# Substitutions in a minibinder against a Barstar family protein

The target was a Barstar family protein from Gammaproteobacteria.

Target sequence: MDDPQQTWDDYYSRIKTRKVDEATMLWENMLKAGVSSETVFAMDFTHFCDLPEKLKELGKQLSENYELEFSHVDDKGYQFLSGTTRPYGNELSQVDFIGWVEFMCDVAQSYSCVFSSFTIESPELGLIWSNKDVESEKG

Starting binder: QSARSKLSAEELKALRERQDDIFDKYPLNSPDAFSEAYLKELVDFNRIVREYSGFTPDLPANANPFSPGGLKAKKL

Modelled complex:
Amino acid sequence: MDDPQQTWDDYYSRIKTRKVDEATMLWENMLKAGVSSETVFAMDFTHFCDLPEKLKELGKQLSENYELEFSHVDDKGYQFLSGTTRPYGNELSQVDFIGWVEFMCDVAQSYSCVFSSFTIESPELGLIWSNKDVESEKG
Amino acid sequence: QSARSKLSAEELKALRERQDDIFDKYPLNSPDAFSEAYLKELVDFNRIVREYSGFTPDLPANANPFSPGGLKAKKL
């Protein structure tokens, strides 16, 4: 018999699966463009929430490792949290990048927020990739 | 800590249908899957389930992979 917790877990699992698929496709494009295990990346991200106090608590946790900016809270309580690794970057394997995306999904879930977008840049290559640029695929 | 409530079978079915409708409306790899409309539907669904179930969010289980104990940051 299904219960509410299973519905909740399935919902977040579907969100996370989509983000991982986006990241996987993005990594393949990055490889084609010449990234390697030694390439250093800067990363940016956003989270979205309808509860400013929850987004603030999420930001408190993330502030240990990221520079953060909060958008204006709109008249219905919606707000974005943006973050960046800059001025620092990291060498990433695919496993590292996917793990980072999974972490962002999990931490957002813990505060009732939604991990929205991410951008990864190689300043060395002068290239930027975003999950918003993932090509449509036809089955 | 709020009082917990249980979903009826009918409420649970409605939530599952709403969940399916959200993901059907915003197919993977479409431009709409990053729209503010999609994000609002997700957080609204998240709120509805939380309010009905009395759900208390768990702390994140995973360490930040870019924390001091993970991958070293390099200046750009």
């Amino acid at each position: 018999m299904d219960d509410p917790q299973q519905t909740w877990d399935d919902y977040y699992s579907r969100i996370k699966t989509r983000k991982v698929d986006e990241a996987t496709m993005l990594w393949e494009n990055m490889l084609k463009a010449g990234v390697s295990s030694e390439t250093v990346f800067a990363m940016d991200f956003t989270h979205f929430c309808d509860l400013p106090e929850k987004l603030k608590e999420l930001g408190k946790q993330l502030s240990e490792n990221y520079e953060l900016e909060f958008s204006h809270v709109d008249d219905k309580g919606y707000q974005f949290l943006s973050g960046t690794t800059r001025p620092y970057g990291n060498e990433l394997s695919q496993v590292d990048f996917i793990g980072w995306v999974e972490f962002m999904c999990d931490v957002a879930q813990s505060y009732s927020c939604v991990f929205s977008s991410f951008t990864i840049e190689s300043p060395e290559l002068g290239l930027i990739w975003s999950n918003k640029d993932v090509e449509s695929e036809k089955g | 800590q709020s009082a917990r409530s249980k979903l009826s079978a009918e409420e649970l079915k409605a939530l599952r249908e709403r969940q399916d409708d959200i993901f059907d409306k915003y197919p993977l790899n479409s431009p709409d899957a990053f729209s503010e409309a999609y994000l609002k539907e997700l957080v609204d669904f998240n709120r509805i389930v939380r309010e009905y179930s009395g759900f208390t969010p768990d702390l994140p289980a995973n360490a930040n992979p870019f924390s001091p104990g993970g991958l070293k940051a390099k200046k750009l």

All structures and changes in binding described here were computed, not measured.

## Tyrosine 38 to glutamate, phenylalanine 66 to tyrosine, alanine 73 to threonine

This variant scored far below its parent, the starting binder, and could not be placed reliably on the target. In the parent, a binder loop had set Phe66 against the target's Met43, Asn90, Leu92 and Trp100. A hydroxyl may suit that largely nonpolar patch poorly, though the other substitutions could have contributed.

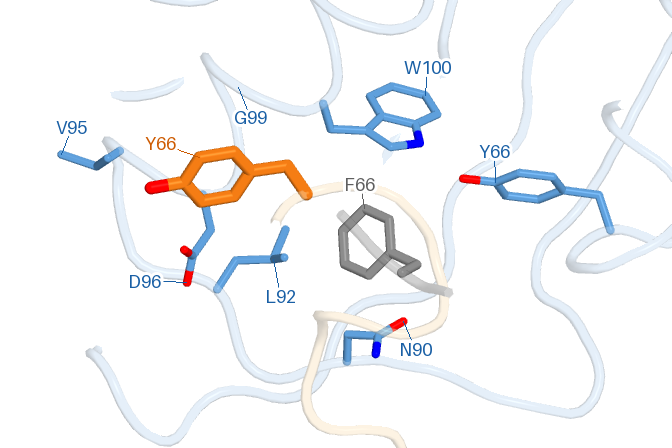
Phenylalanine 66 to tyrosine, with the old side chain gray, the new one orange, and target residues including Asn90, Leu92 and Trp100 blue. These views use one predicted model apiece and draw its polar contacts as dashes; the text goes by what most predictions agree on, which may be fewer bonds.

## Leucine 12 to valine, glutamate 41 to tryptophan, phenylalanine 66 to histidine, lysine 75 to arginine

Computed binding fell sharply, leaving no dependable model of the complex. Histidine put a smaller, more polar ring at binder position 66, while valine shortened a helical side chain that had reached the target's Asp2, Asp3 and Pro4. Either might have been costly.

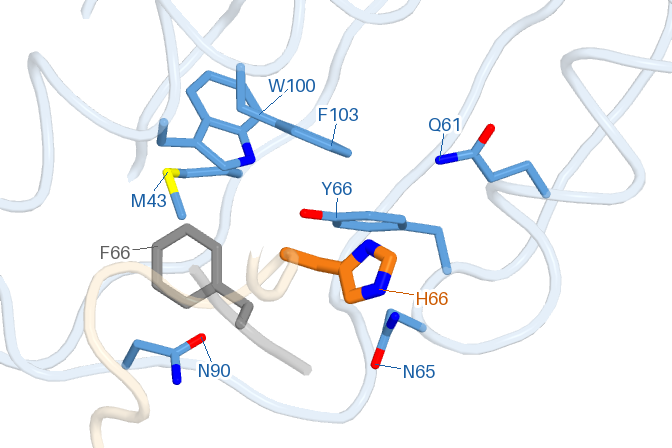
Phenylalanine 66 to histidine, with the target's Met43, Trp100 and Phe103.

## Phenylalanine 45 to lysine, phenylalanine 55 to arginine, phenylalanine 66 to aspartate

Predicted affinity was lower, and the binder's placement was uncertain. Charges replaced rings that had met the target's Tyr11, Trp8 and the Trp100 patch, respectively. Burying charge against such surfaces is usually expensive, which may explain the decline.

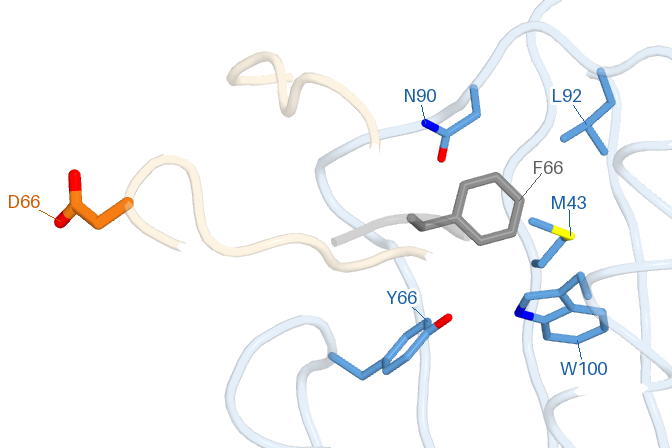
Phenylalanine 66 to aspartate, with the target's Met43, Leu92 and Trp100.

## Leucine 7 to tyrosine, phenylalanine 23 to methionine, phenylalanine 55 to leucine, lysine 74 to alanine

The modelled interaction weakened. In the binder's first helix, Met23 lost the contact with target Tyr11 and the backbone hydrogen bond to target Arg18. In the binder's strand, Ala74 kept its backbone pairing with target Gly89 but gave up Val40 and the salt bridge to Glu91. These losses apparently outweighed binder Leu55's added contacts with target Pro4 and Gln5.

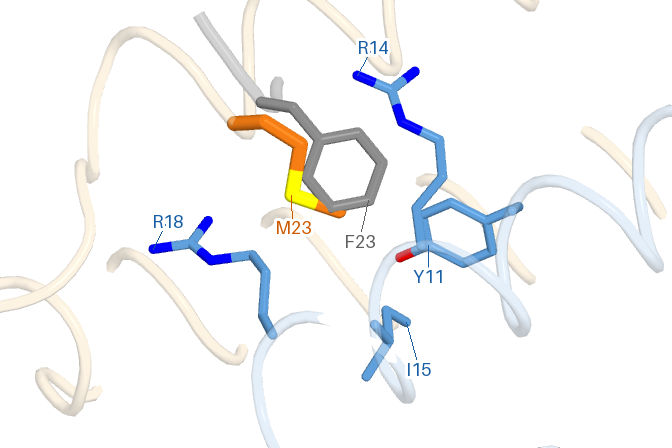
Phenylalanine 23 to methionine, with the target's Tyr11, Arg14, Ile15 and Arg18.

## Phenylalanine 45 to tyrosine, asparagine 46 to tyrosine, arginine 50 to glutamine, leucine 71 to isoleucine

The variant was predicted to bind much worse, and no convincing arrangement emerged. From the binder's second helix, Asn46 had touched the target's Trp8 and hydrogen-bonded to Tyr12 and the Ser112 backbone. A bulky tyrosine may not have fitted there, but its effect was not isolated.

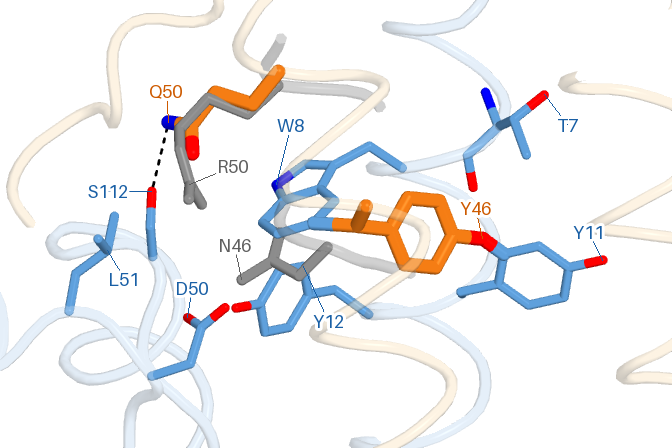
Asparagine 46 to tyrosine and arginine 50 to glutamine, with the target's Trp8, Tyr12, Leu51 and Ser112.

## Proline 60 to valine

Computed binding went up, and this variant became the parent. In the binder's long loop, proline had touched only the target's Ser110. Valine lay against target Asp106 and Gln109 and made a backbone hydrogen bond to Ser110, while binder Asn62 and Asn64 gained contacts with target Phe103 and Asn65, respectively. Removing proline frees a backbone amide and relaxes the chain, which probably let the loop settle closer.

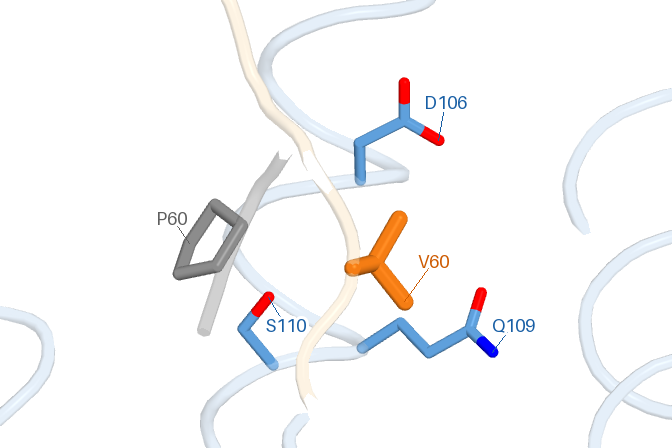
Proline 60 to valine, with the target's Asp106, Gln109 and Ser110.

## Proline 27 to aspartate, leucine 39 to phenylalanine, leucine 76 to tryptophan

Predicted affinity dropped steeply, with no trustworthy binding geometry. Binder Leu39 had rested against the target's Phe48, Phe80 and Ser116, and the terminal Leu76 among its Ala42, Pro87, Tyr88 and Pro123. Larger rings could have crowded either site.

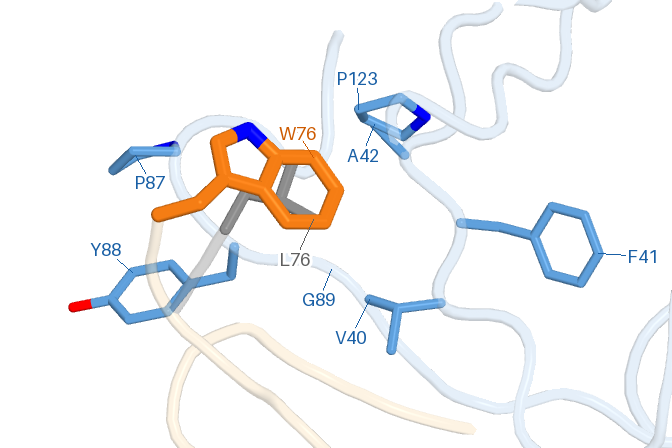
Leucine 76 to tryptophan, with the target's Ala42, Pro87, Tyr88 and Pro123.

## Leucine 15 to aspartate, arginine 50 to lysine, lysine 74 to arginine, lysine 75 to glutamine

This combination scored well below the parent and yielded no reliable complex. Binder Arg50 and Lys74 had formed salt bridges with target Asp50 and Glu91, respectively, and both replacements kept the charge. Side-chain shape may have mattered, or aspartate may have destabilized the binder's first helix.

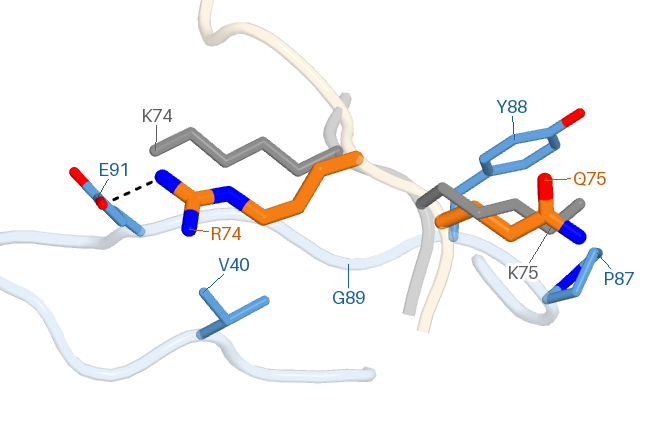
Lysine 74 to arginine and lysine 75 to glutamine, with the target's Val40, Tyr88 and Glu91.

## Arginine 50 to histidine

The binder was predicted to bind worse. Histidine hydrogen-bonded to the target's Ser112 but lost arginine's salt bridge to Asp50 and contact with Leu51. Binder Asp44 also ended up near that target aspartate, like charge against like. A long, positive side chain seemed better suited to this acidic spot.

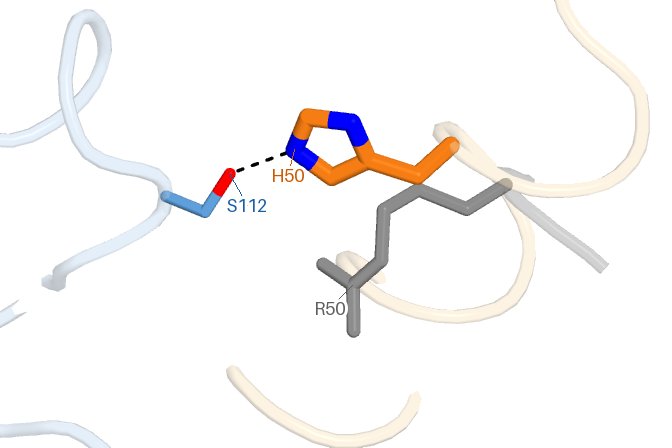
Arginine 50 to histidine, with the target's Ser112.

## Arginine 16 to serine, phenylalanine 23 to leucine, lysine 72 to aspartate

Computed binding went down. Binder Ser16 no longer reached the target's Thr7 or paired with Asp10, and binder Leu23 lost target Arg18. Binder Asp72 kept the backbone hydrogen bond to target Asn90, so the first helix was the likelier source of the decline, despite new salt bridges elsewhere.

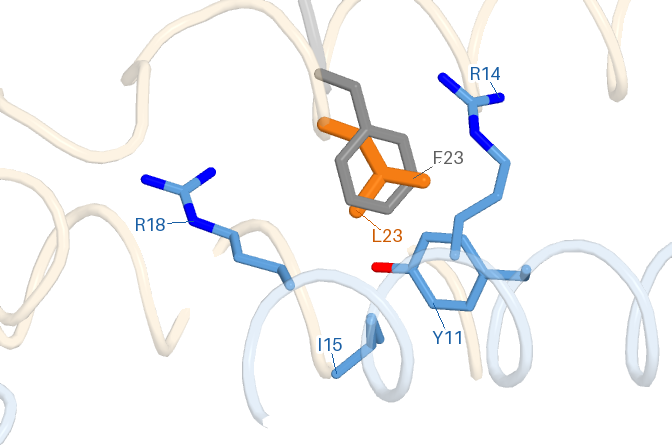
Phenylalanine 23 to leucine, with the target's Tyr11, Arg14, Ile15 and Arg18.

## Arginine 4 to lysine, aspartate 44 to glutamate, alanine 61 to isoleucine

Predicted affinity was essentially unchanged, and the parent was kept. None of the new side chains held a consistent contact. Binder Arg4 and Ala61 had only grazed the target, and Asp44's hydrogen bond to target Tyr78 appeared dispensable, perhaps offset by a new one from binder Tyr38 to target Arg18.

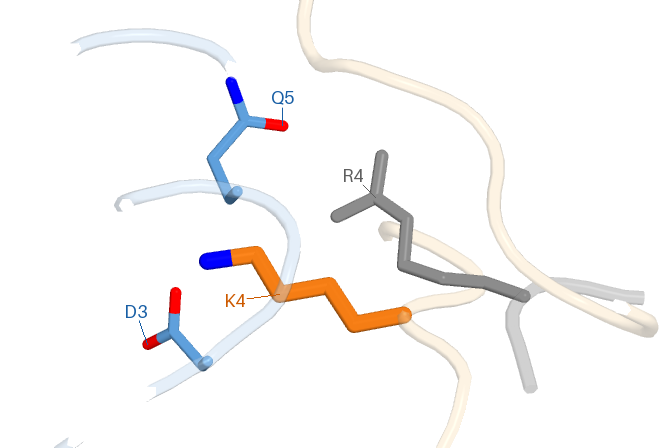
Arginine 4 to lysine, with the target's Asp3 and Gln5.

## Leucine 7 to valine, glutamine 19 to leucine, lysine 40 to aspartate

The modelled interaction became much weaker. Binder Leu19 could not reproduce glutamine's hydrogen bonds to the target's Arg14 and Thr7 backbone. Binder Asp40 gained a salt bridge to target Lys76 but left Phe48, and its neighbors Leu39 and Leu42 lost contacts too. Both helices may therefore have sat less snugly.

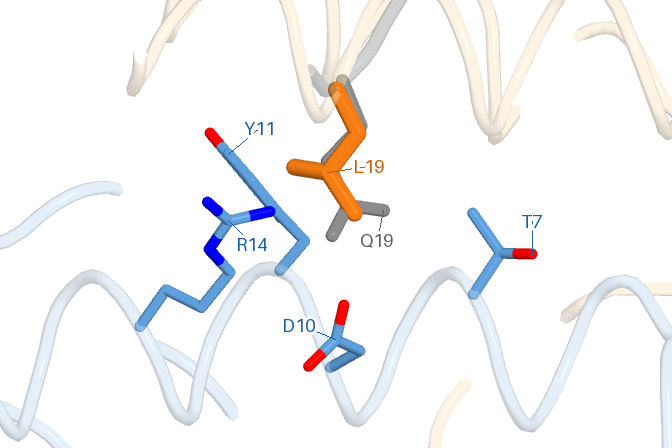
Glutamine 19 to leucine, with the target's Thr7, Asp10, Tyr11 and Arg14.

## Lysine 40 to leucine, glutamate 41 to asparagine, aspartate 44 to leucine, alanine 61 to serine

Computed binding fell a long way, and the pose was unresolved. Binder Lys40 had lain along the target's Phe48 and Tyr78, with Asp44 hydrogen-bonded to the latter. Leucines might seem suited to aromatic neighbors, and the parent's contacts did not clearly explain the drop.

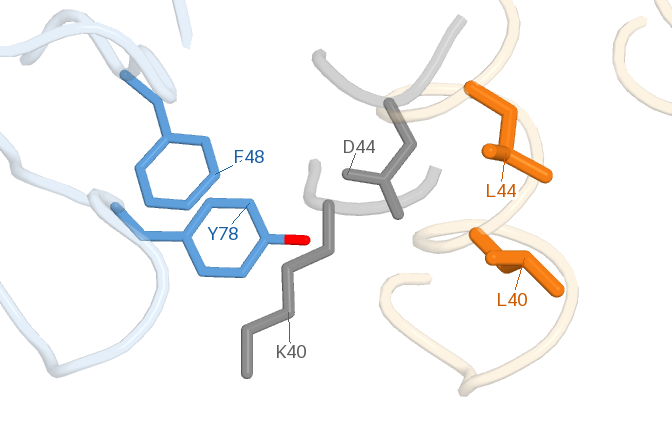
Lysine 40 to leucine and aspartate 44 to leucine, with the target's Phe48 and Tyr78.

## Lysine 40 to isoleucine, arginine 47 to isoleucine, alanine 63 to lysine, asparagine 64 to histidine

The variant scored far below the parent, without a credible docked structure. Binder Asn64 had hydrogen-bonded to the target's Asn65 beside Phe103, a fit histidine may have disturbed. Every replacement of binder Lys40 had now accompanied a large predicted loss, though always alongside other substitutions.

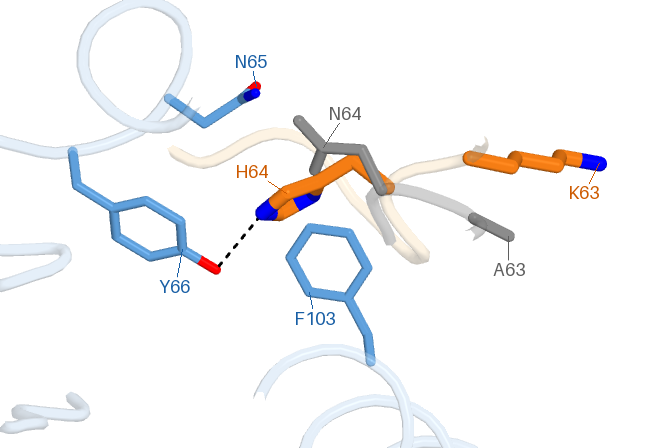
Asparagine 64 to histidine and alanine 63 to lysine, with the target's Asn65, Tyr66 and Phe103.

## Phenylalanine 34 to asparagine, phenylalanine 55 to valine, aspartate 58 to lysine

Predicted affinity was higher, and all three loop substitutions were carried forward. Binder Phe34 had leaned on the target's polar Glu22, Asn131 and Lys132; asparagine instead hydrogen-bonded to Lys19 and Glu22, arguably a better match. Binder Val55 retained only target Pro4. Binder Lys58 kept the backbone bond to target Gln5, and its charge may have suited the acidic surroundings. No substitution could be credited alone.

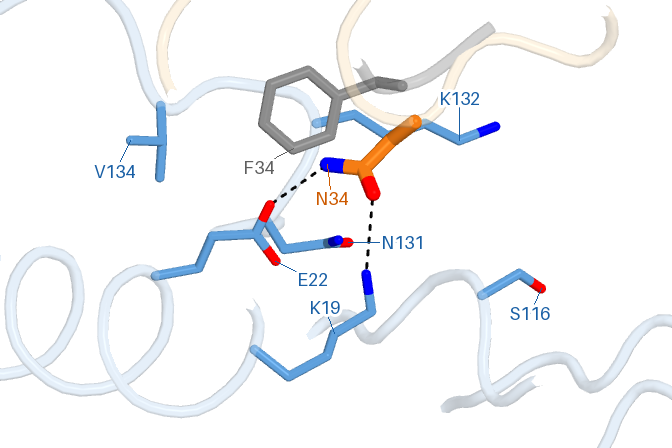
Phenylalanine 34 to asparagine, with the target's Lys19, Glu22, Asn131 and Lys132.

## Leucine 7 to alanine, arginine 47 to phenylalanine, valine 49 to isoleucine, alanine 61 to serine

The variant scored about level with the parent, which stayed in place. Binder Ile49 met the target's Thr7 and Trp8 as valine had, and Phe47, like arginine, only brushed target Asp50. Binder positions 7 and 61 lost their contacts at little apparent cost.

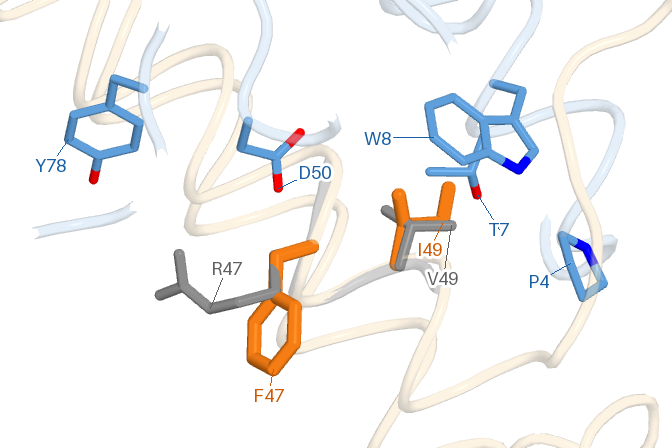
Valine 49 to isoleucine and arginine 47 to phenylalanine, with the target's Thr7, Trp8 and Asp50.

## Phenylalanine 45 to arginine

This single substitution was predicted to bind far worse. The ring on the binder's second helix had pressed against the target's Tyr11, which arginine scarcely reached. A new salt bridge from binder Arg47 to target Asp50 did not compensate. The position evidently favored a nonpolar ring, consistent with the earlier variants carrying lysine or tyrosine there.

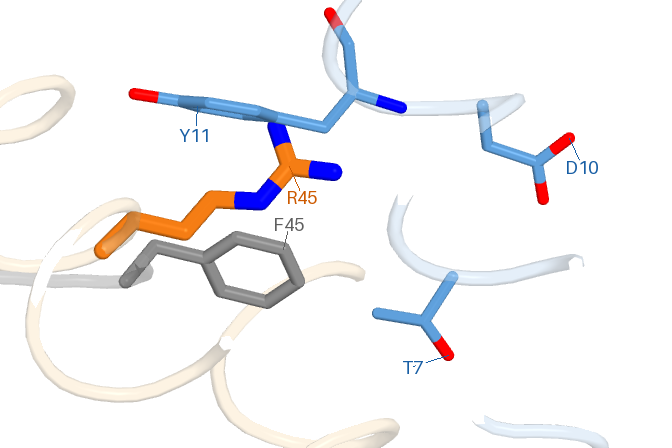
Phenylalanine 45 to arginine, with the target's Thr7, Asp10 and Tyr11.

## Proline 27 to glycine, serine 53 to threonine, lysine 58 to arginine, lysine 75 to asparagine

The modelled interaction held steady, and the substitutions were not kept. Binder Arg58 added a salt bridge to the target's Asp9 and a backbone hydrogen bond to Gln109, while binder Asn75 lost target Pro87. Gains and losses may have cancelled, or the exposed salt bridge may have been worth little.

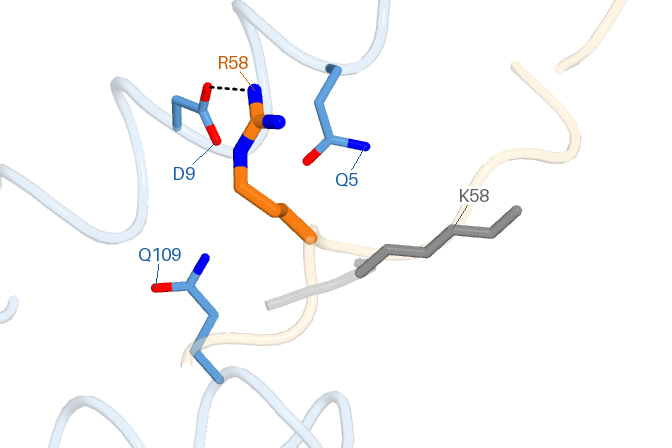
Lysine 58 to arginine, with the target's Gln5, Asp9 and Gln109.

## Asparagine 46 to glutamine, valine 49 to tyrosine, glycine 69 to serine, alanine 73 to leucine

Computed binding rose, and all four substitutions were retained. Binder Gln46 traded a hydrogen bond to the target's Ser112 backbone for one to Tyr11, keeping Trp8 and Tyr12. Binder Tyr49 reached target Pro4 and hydrogen-bonded to Thr7. Binder Ser69 made no lasting contact, and Leu73 stayed against target Tyr88. The longer side chains at 46 and 49 were the likeliest contributors, though neither was tested alone.

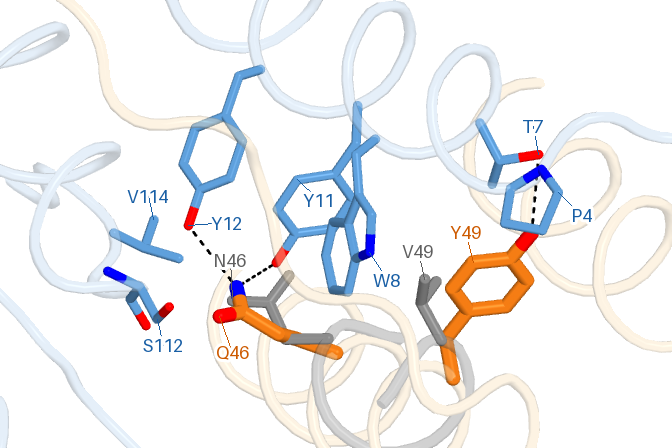
Asparagine 46 to glutamine and valine 49 to tyrosine, with the target's Pro4, Thr7, Trp8, Tyr11 and Tyr12.

## What the predictions favored

That last variant was the best overall, with a confidently modelled interface and predicted affinity far above the starting binder's.

Final binder: QSARSKLSAEELKALRERQDDIFDKYPLNSPDANSEAYLKELVDFQRIYREYSGVTPKLVANANPFSPSGLKLKKL

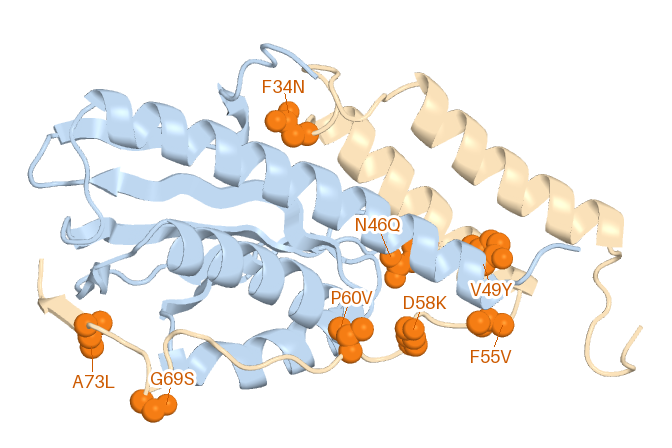
The final complex, with the target pale blue, the binder pale orange, and side chains that differ from the start as orange spheres.

The clearest preferences came from single substitutions in the binder: phenylalanine at 45 against target Tyr11, arginine at 50 beside target Asp50, and valine rather than proline at 60 along the target helix bearing Ser110.

Grouped substitutions gave softer evidence. The predictions favored nonpolar binder residues at Leu39, Phe66 and Leu76, facing the target's Phe48, Trp100 and Pro87 patches, respectively, and a ring at Phe23 near target Arg14. They favored hydrogen-bonding side chains at binder Gln19, Asn34, Gln46 and Tyr49, and positive ones at Arg16 and Lys74, opposite target Asp10 and Glu91. Binder Lys40 seemed worth keeping, although its contacts did not persist in the final model.

The predictions disfavored charge in place of the binder's rings at 45 and 66 and, more tentatively, bulky rings at 39, 46 and 76. A new salt bridge was never enough to raise computed binding in a variant that gave up existing packing.